A lone arginine stands among the aspartates and glutamates of a mostly helical site on the target, a hemerythrin-like domain-containing protein. Its partner here is a 66-residue minibinder. Every structure and outcome below is computed, and none comes from an experiment.

Target sequence: MSSANSDVVALILQDHRRMEELLRTMRNAEADRAGALAEFADLLVAHGEAEEEKVYPDLARREPVDEEDVEHGVHEHQEGNEALLALLEVSDTSSDRWDEKLEDLVSAVTHHLDEEERTLLNDAREHVPDARRAELAEAFTAARAAHLSAGCGTPDSVREIVAKGRREG

Starting binder: MRYLSPDTLNQAIYHAEKTLKKQGNKDRRKANPKTDSSEAKYASLQWLYDNMEEKEQKALTAAYLN

The two are predicted to dock like this:
């Protein structure tokens, strides 16, 4: 029988908690901030891309789900990616500028996580059957893994994703 | 508005937004909390509440705000 990880909502929440842990690590001047940022970049981009490819389309097809909430989620991914890129471009992790860009990233990401958990994840719980959430978990996991394997969180890759979002926005 | 647990506050906001959506209120999204702070969420809930009809205000209160 499927484990708790056979529910795409549970998987998304696990990623959200890991993102929050990494952001807290980045705020700690005595931690490996650069290492935490590198892991966070991979996770943020892979997670957002997998949601847009596999999860959001399923939600958007459902009558009770507000398509505008899905569009807003995509927009917030773009804002998070832009804040991520701004931080990645600061080379000195001990500088005031690094801390400033980190706080911009924290603000954008924590707002998105809270809103998604309150809106779209509630939509998924209420309107997507358990069996379908298990199928989405499989698809989400595969898509996320593919993006991670491609190095999606490198500065060059993040620049390309941000540029793409600006052309399409 | 009484003190609400984090989960209750989120549920109240979610269902208030859905209520205004059913009524065609396009401005409902401007009430989305700008941060995840309790203060931003209470401000959002207050705006959503103020923009519903009295019948719906009573229903929201009975479900979440008692």
């Amino acid at each position: 029988m499927s484990s708790a990880n056979s529910d795409v909502v549970a998987l998304i929440l696990q990623d959200h908690r890991r993102m929050e842990e990494l952001l807290r690590t980045m705020r700690n001047a005595e931690a490996d901030r650069a290492g935490a940022l590198a892991e966070f970049a991979d996770l943020l981009v892979a997670h957002g891309e997998a949601e847009e490819e596999k999860v959001y389309p399923d939600l958007a097809r459902r009558e009770p789900v507000d398509e505008e909430d899905v569009e807003h989620g995509v927009h917030e991914h773009q804002e998070g990616n832009e804040a991520l890129l701004a931080l990645l471009e600061v080379s000195d992790t001990s500088s005031d500028r690094w801390d400033e860009k980190l706080e911009d990233l924290v603000s954008a990401v924590t707002h998105h996580l809270d809103e998604e958990e309150r809106t779209l994840l509630n939509d998924a719980r209420e309107h997507v059957p358990d069996a379908r959430r298990a199928e989405l978990a499989e698809a989400f996991t595969a898509a996320r893994a593919a993006h991670l394997s491609a190095g999606c969180g490198t500065p060059d890759s993040v620049r390309e994703i941000v540029a793409k979002g600006r052309r399409e926005g | 508005m009484r003190y609400l647990s984090p989960d209750t506050l989120n549920q109240a906001i979610y269902h208030a937004e859905k209520t205004l959506k059913k009524q065609g209120n396009k401005d409902r999204r401007k009430a989305n909390p700008k941060t995840d702070s309790s203060e931003a969420k209470y401000a959002s809930l207050q705006w959503l509440y103020d923009n519903m009809e009295e019948k719906e205000q009573k229903a929201l209160t009975a479900a979440y705000l008692n």

That arginine is target R118, and binder residues N10, I13 and P33 start out resting against it. Nearby lie the target's acidic D114, E115 and D123, with a further patch at D66, E68 and D69. All mutations are in the binder, and each trial is built on and compared with the running best, initially the starting design.

## Trial 1: H15Y and K41H

Q: Binder H15, in helix 1, grazes target E126, while K41, in helix 3, forms a salt bridge with target D114 near the like-charged R118. What do H15Y and K41H do together?

A: They give a poorer predicted binder, with no reliable placement on the target. Histidine is shorter than lysine and mostly neutral, so the D114 bridge may suffer, but neither mutation is tested alone.

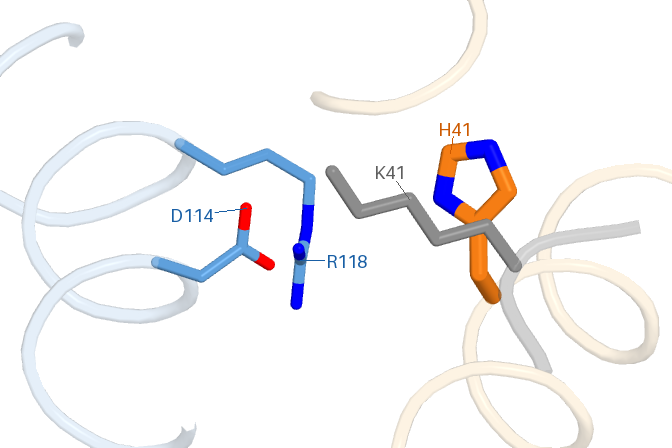
K41H, overlaid on the earlier pose near target D114 and R118, with the old side chain gray, the new one orange and target residues blue. Only one of the repeated predictions is pictured each time, with dashes for its possible hydrogen bonds; the description keeps to bonds found in a majority of the models.

## Trial 2: K18M and D36L

Q: In binder helix 1, K18 forms salt bridges with target D69 and D123, and loop residue D36 lies against target D114. How do the hydrophobic replacements K18M and D36L fare?

A: The pair is predicted to destabilize the complex, and the pose is uncertain. Methionine cannot keep lysine's bridges, and leucine offers a carboxylate no polar partner; either could matter.

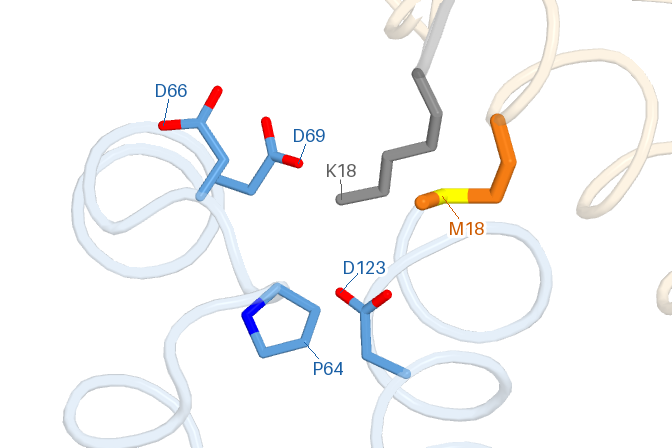
K18M with target P64, D66, D69 and D123.

## Trial 3: R28K and N32I

Q: Binder R28, in helix 2, pairs with target D66 and E68, while loop residue N32 hydrogen-bonds to target E115. What follows from R28K and N32I?

A: This variant is a poorer predicted binder. Its contacts cannot be assigned with confidence, but isoleucine's side chain cannot hydrogen-bond, and lysine may span neighboring acids less readily than arginine.

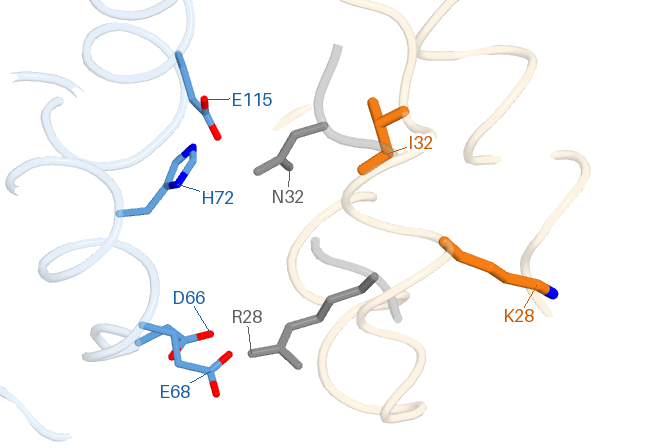
N32I and R28K with target D66, E68, H72 and E115.

## Trial 4: Q11E

Q: Q11, in binder helix 1, hydrogen-bonds to target N122. What happens when Q11E turns its amide into an acid?

A: The mutation is predicted to destabilize the complex, and no dependable pose emerges. The shape hardly changes, so the likely cost is a lost hydrogen-bond donor or added negative charge facing an acidic surface.

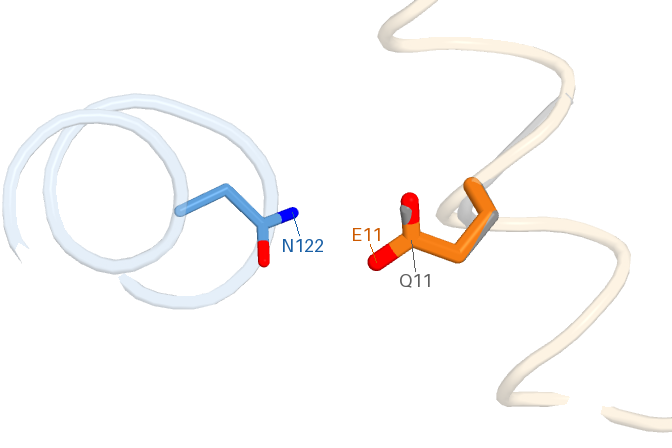
Q11E, overlaid on the earlier pose, with target N122.

## Trial 5: D36S

Q: The binder's loop residue D36 sits against target D114. What is the effect of D36S?

A: Predicted binding is essentially unchanged, so the starting design remains the running best. Serine also rests against D114, which suggests that the aspartate's charge matters little here.

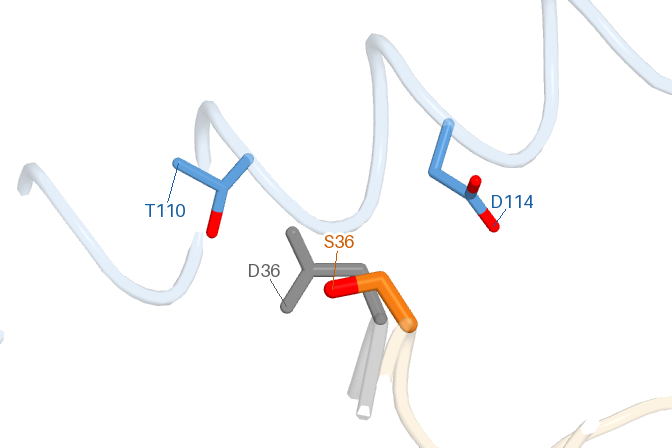
D36S with target T110 and D114.

## Trial 6: N32R

Q: From the binder's loop, N32 hydrogen-bonds to target E115. What does the longer, charged side chain of N32R do?

A: It makes a far better predicted binder, which becomes the running best. R32 forms salt bridges with target D69 and E115, although binder R29 no longer packs against D69. Arginine's reach and positive charge probably suit the space between these acids.

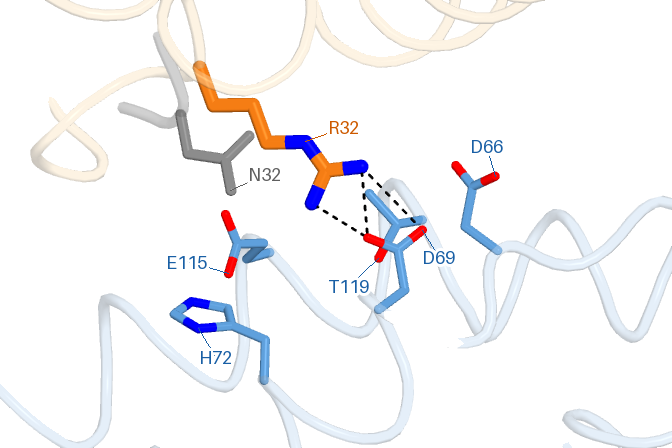
N32R with target D66, D69, H72, E115 and T119.

## Trial 7: Y14K

Q: Binder Y14, in helix 1, nestles against target R118, T119, N122 and D123, and hydrogen-bonds to D123. How does Y14K compare?

A: It is predicted to destabilize the complex severely, leaving the pose unresolved. Lysine presumably cannot replace the ring's broad packing, and it brings positive charge toward R118, even though the wider site is acidic.

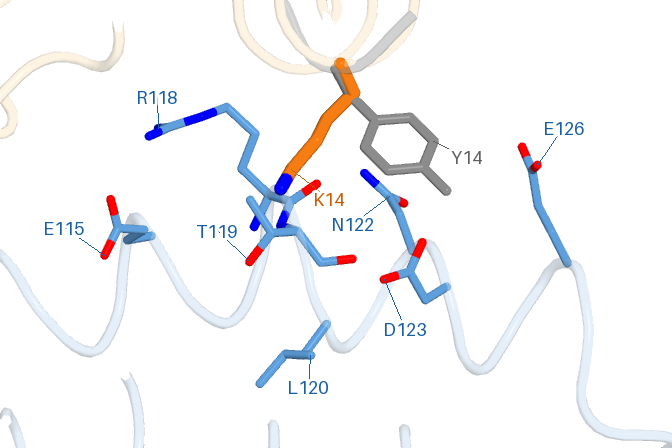
Y14K, overlaid on the earlier pose, with target residues including R118, T119, N122 and D123.

## Trial 8: N10H and I13L

Q: N10 and I13, in binder helix 1, both lean on target R118. What comes of N10H with I13L?

A: The result is a far poorer predicted binder. Both new side chains still meet R118, and H10 adds a hydrogen bond to target D114. Binder Y14 loses its contact with R118, but some like-charge encounters also disappear, so the contacts do not readily explain so large a drop.

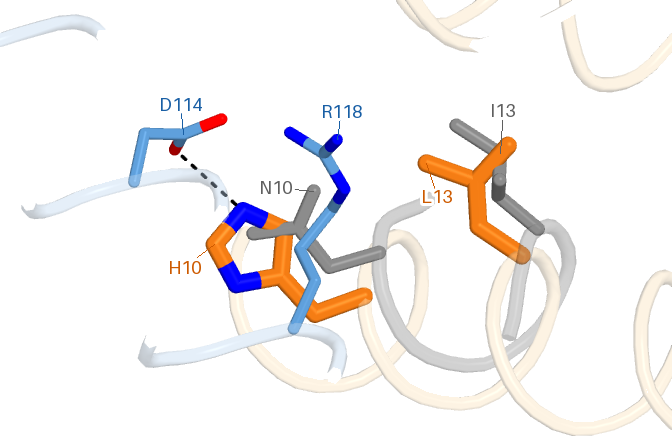
N10H and I13L with target D114 and R118.

## Trial 9: R32N and T35Q

Q: In the binder's loop, R32 bridges target D69 and E115, while T35 has no lasting contact with the target. What do R32N and T35Q change?

A: Together they are predicted to destabilize the complex greatly, and the binder's placement is unreliable. Undoing the arginine gained in trial 6 is the likeliest cause, though T35Q may contribute.

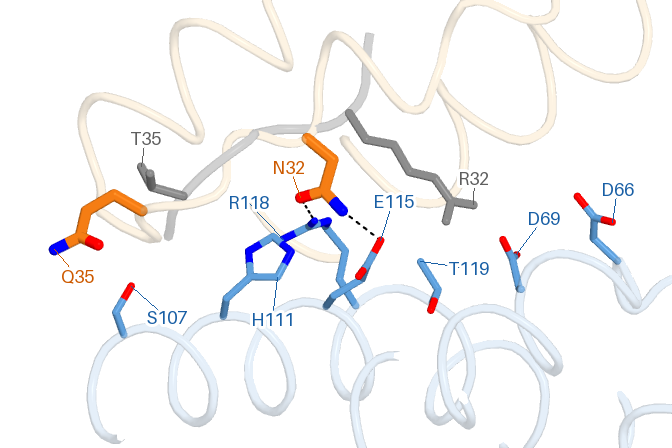
R32N and T35Q with target residues including D69, H111 and E115.

## Trial 10: I13W and K41Y

Q: Binder I13 touches target R118, and binder K41 pairs with target D114. How does the site respond to the aromatic mutations I13W and K41Y?

A: The variant is a much poorer predicted binder, without a trustworthy pose. Tryptophan may crowd R118, and tyrosine gives up the salt bridge, but the effects cannot be separated.

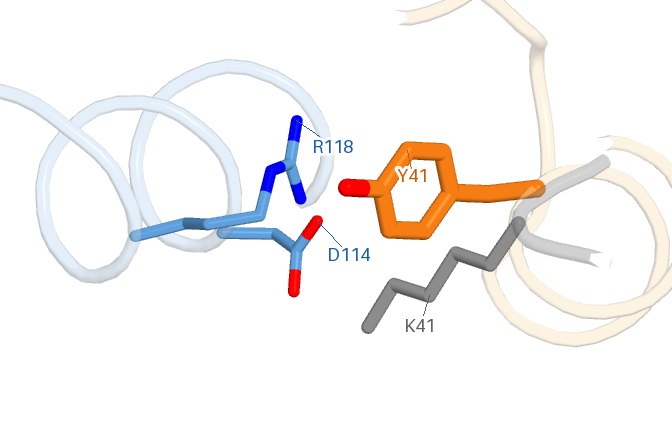
K41Y, overlaid on the earlier pose, with target D114 and R118.

## Trial 11: R28Y and D36S

Q: In the running best, binder R28 forms a salt bridge with target D66, and D36 lies against target D114. What happens with R28Y and D36S?

A: The pair is predicted to stabilize the complex, and both join R32 in the running best. Y28 hydrogen-bonds to D66, and S36 stays against D114. Elsewhere, binder N10 gains a hydrogen bond to D114 and binder E17 is no longer close to the like-charged target D69, while R32 loses its bridge to target E115. Since D36S alone is neutral in trial 5, tyrosine or the combination may be responsible, although that earlier design lacks R32.

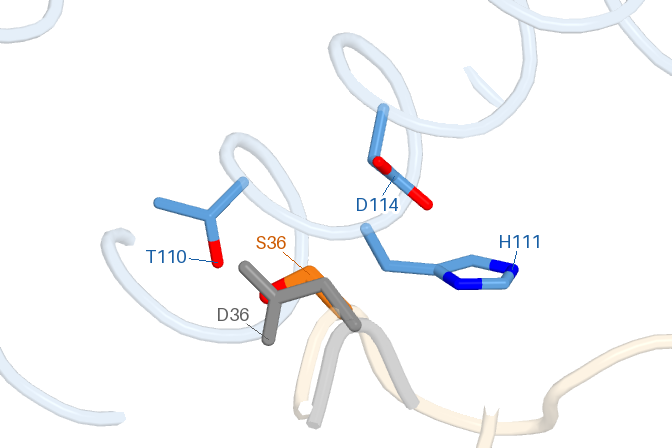
D36S with target T110, H111 and D114.

## Trial 12: I13L and Y14L

Q: Binder I13 and Y14 both meet target R118, and Y14 also reaches target T119, N122 and D123. What is the outcome of I13L with Y14L?

A: A far poorer predicted binder results, and its pose is unclear. Leucine lacks tyrosine's ring and hydroxyl, a reason that also fits trial 7. However, I13L is present in trial 8 too and may share the blame.

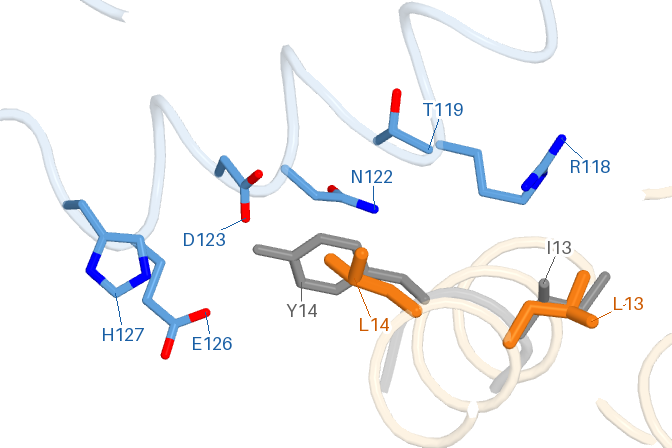
Y14L and I13L with target residues including R118, T119, N122 and D123.

## Trial 13: N10R and Y28N

Q: Binder N10 hydrogen-bonds to target D114 while resting on R118, and binder Y28 hydrogen-bonds to target D66. How do N10R and Y28N fare?

A: They are predicted to destabilize the complex sharply, with no credible set of contacts. The new arginine might repel R118, and asparagine might be too short to reach D66.

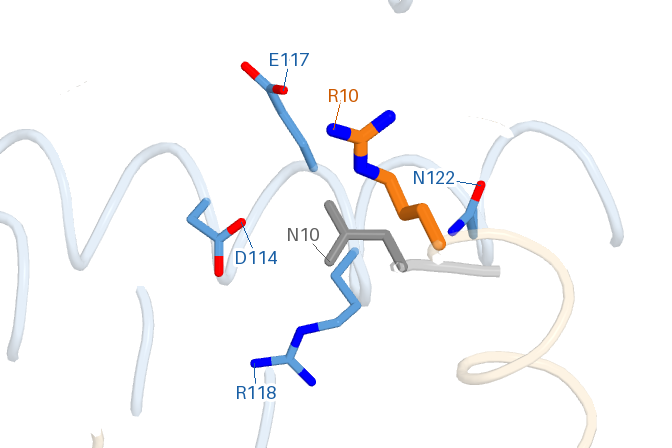
N10R with target D114, E117, R118 and N122.

## Trial 14: H15Y and K18H

Q: Along binder helix 1, H15 now hydrogen-bonds to target E126, and K18 forms a salt bridge with target D123. What do H15Y and K18H bring?

A: They yield a poorer predicted binder. Y15 makes no consistent contact, and H18 only brushes D123. Losing either polar link could account for the decline.

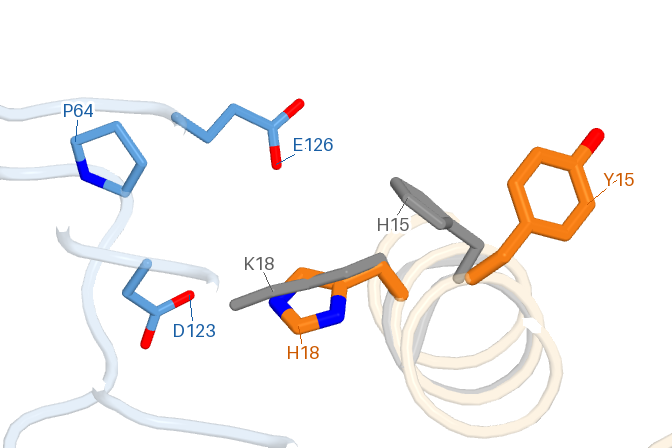
K18H and H15Y with target P64, D123 and E126.

## Trial 15: K21Q and P33A

Q: Binder K21, in helix 1, skims the target loop at P64 and D66, while the binder's loop residue P33 rests on target R118. What follows from K21Q and P33A?

A: These mutations are predicted to destabilize the complex. Q21 remains marginal, and A33 leaves R118, only grazing target H111 and E115. Binder R32 gains packing against E115, but N10 loses its hydrogen bond to target D114. Proline's packing and rigidity may be missed, though its role is not isolated.

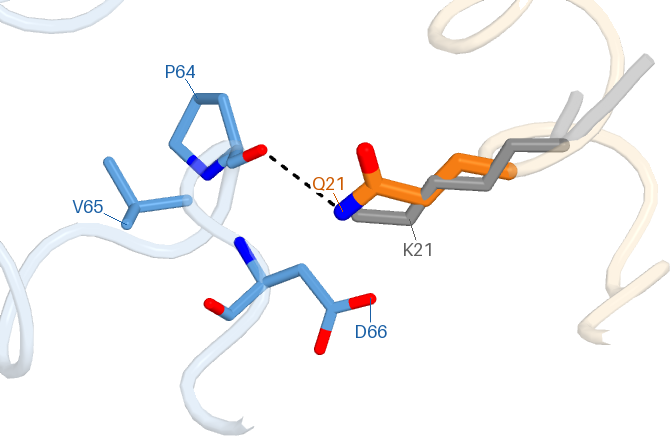
K21Q with target P64, V65 and D66.

## Trial 16: K21R

Q: Binder K21 makes only light contact with target P64 and D66. What does K21R do?

A: It is neither a better nor a poorer predicted binder to any clear degree, so K21 stays. R21 hydrogen-bonds to the P64 backbone and lies against D66, forming a salt bridge, while binder N10 loses its hydrogen bond to target D114. These changes may offset each other, or exposed contacts with a loop may add little.

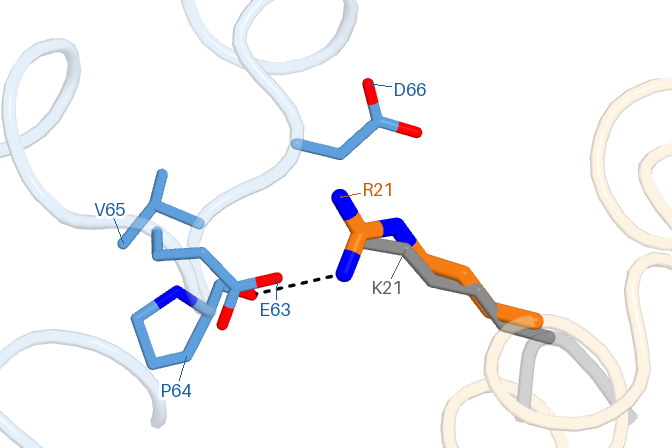
K21R with target E63, P64, V65 and D66.

## What this target wants

The overall best is the design from trial 11. It carries R28Y, N32R and D36S, has a confidently modelled interface, and is a far better predicted binder than the start.

Final binder: MRYLSPDTLNQAIYHAEKTLKKQGNKDYRKARPKTSSSEAKYASLQWLYDNMEEKEQKALTAAYLN

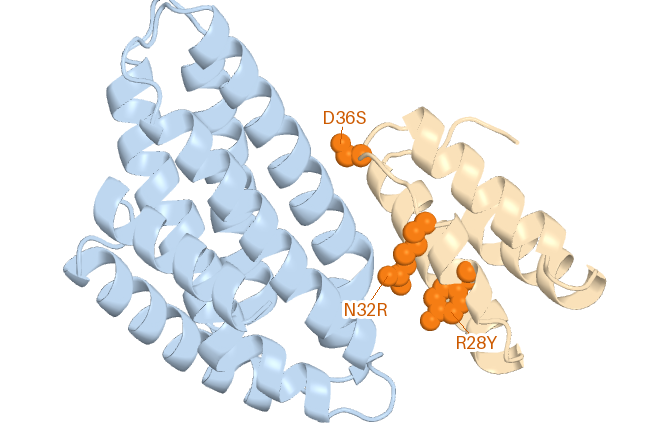
The final complex, with the target pale blue, the binder pale orange and side chains that differ from the start as orange spheres.

The clearest preferences in the predictions come from single mutations. They favor arginine at binder position 32, long and positive enough to pair with target D69, and tyrosine at 14, covering the surface from target R118 to D123. Neutral glutamine at 11, facing target N122, is preferred to glutamate.

Paired mutations give less certain guidance. They favor keeping binder N10, I13 and P33 around target R118, lysines at 18 and 41 for target D123 and D114, and the hydrogen-bonding H15 and Y28 for target E126 and D66. Binder R29 engages the acidic patch at target D66, E68 and D69 but is never varied. Position 36 accepts serine or aspartate, and 21 lysine or arginine.

The predictions argue against removing the Y14 ring, neutralizing the bridging lysines, adding an acid at 11 or reshaping the side chains around R118. Overall, they favor positive charge aimed at particular acids, with neutral, close-fitting groups against the target's arginine.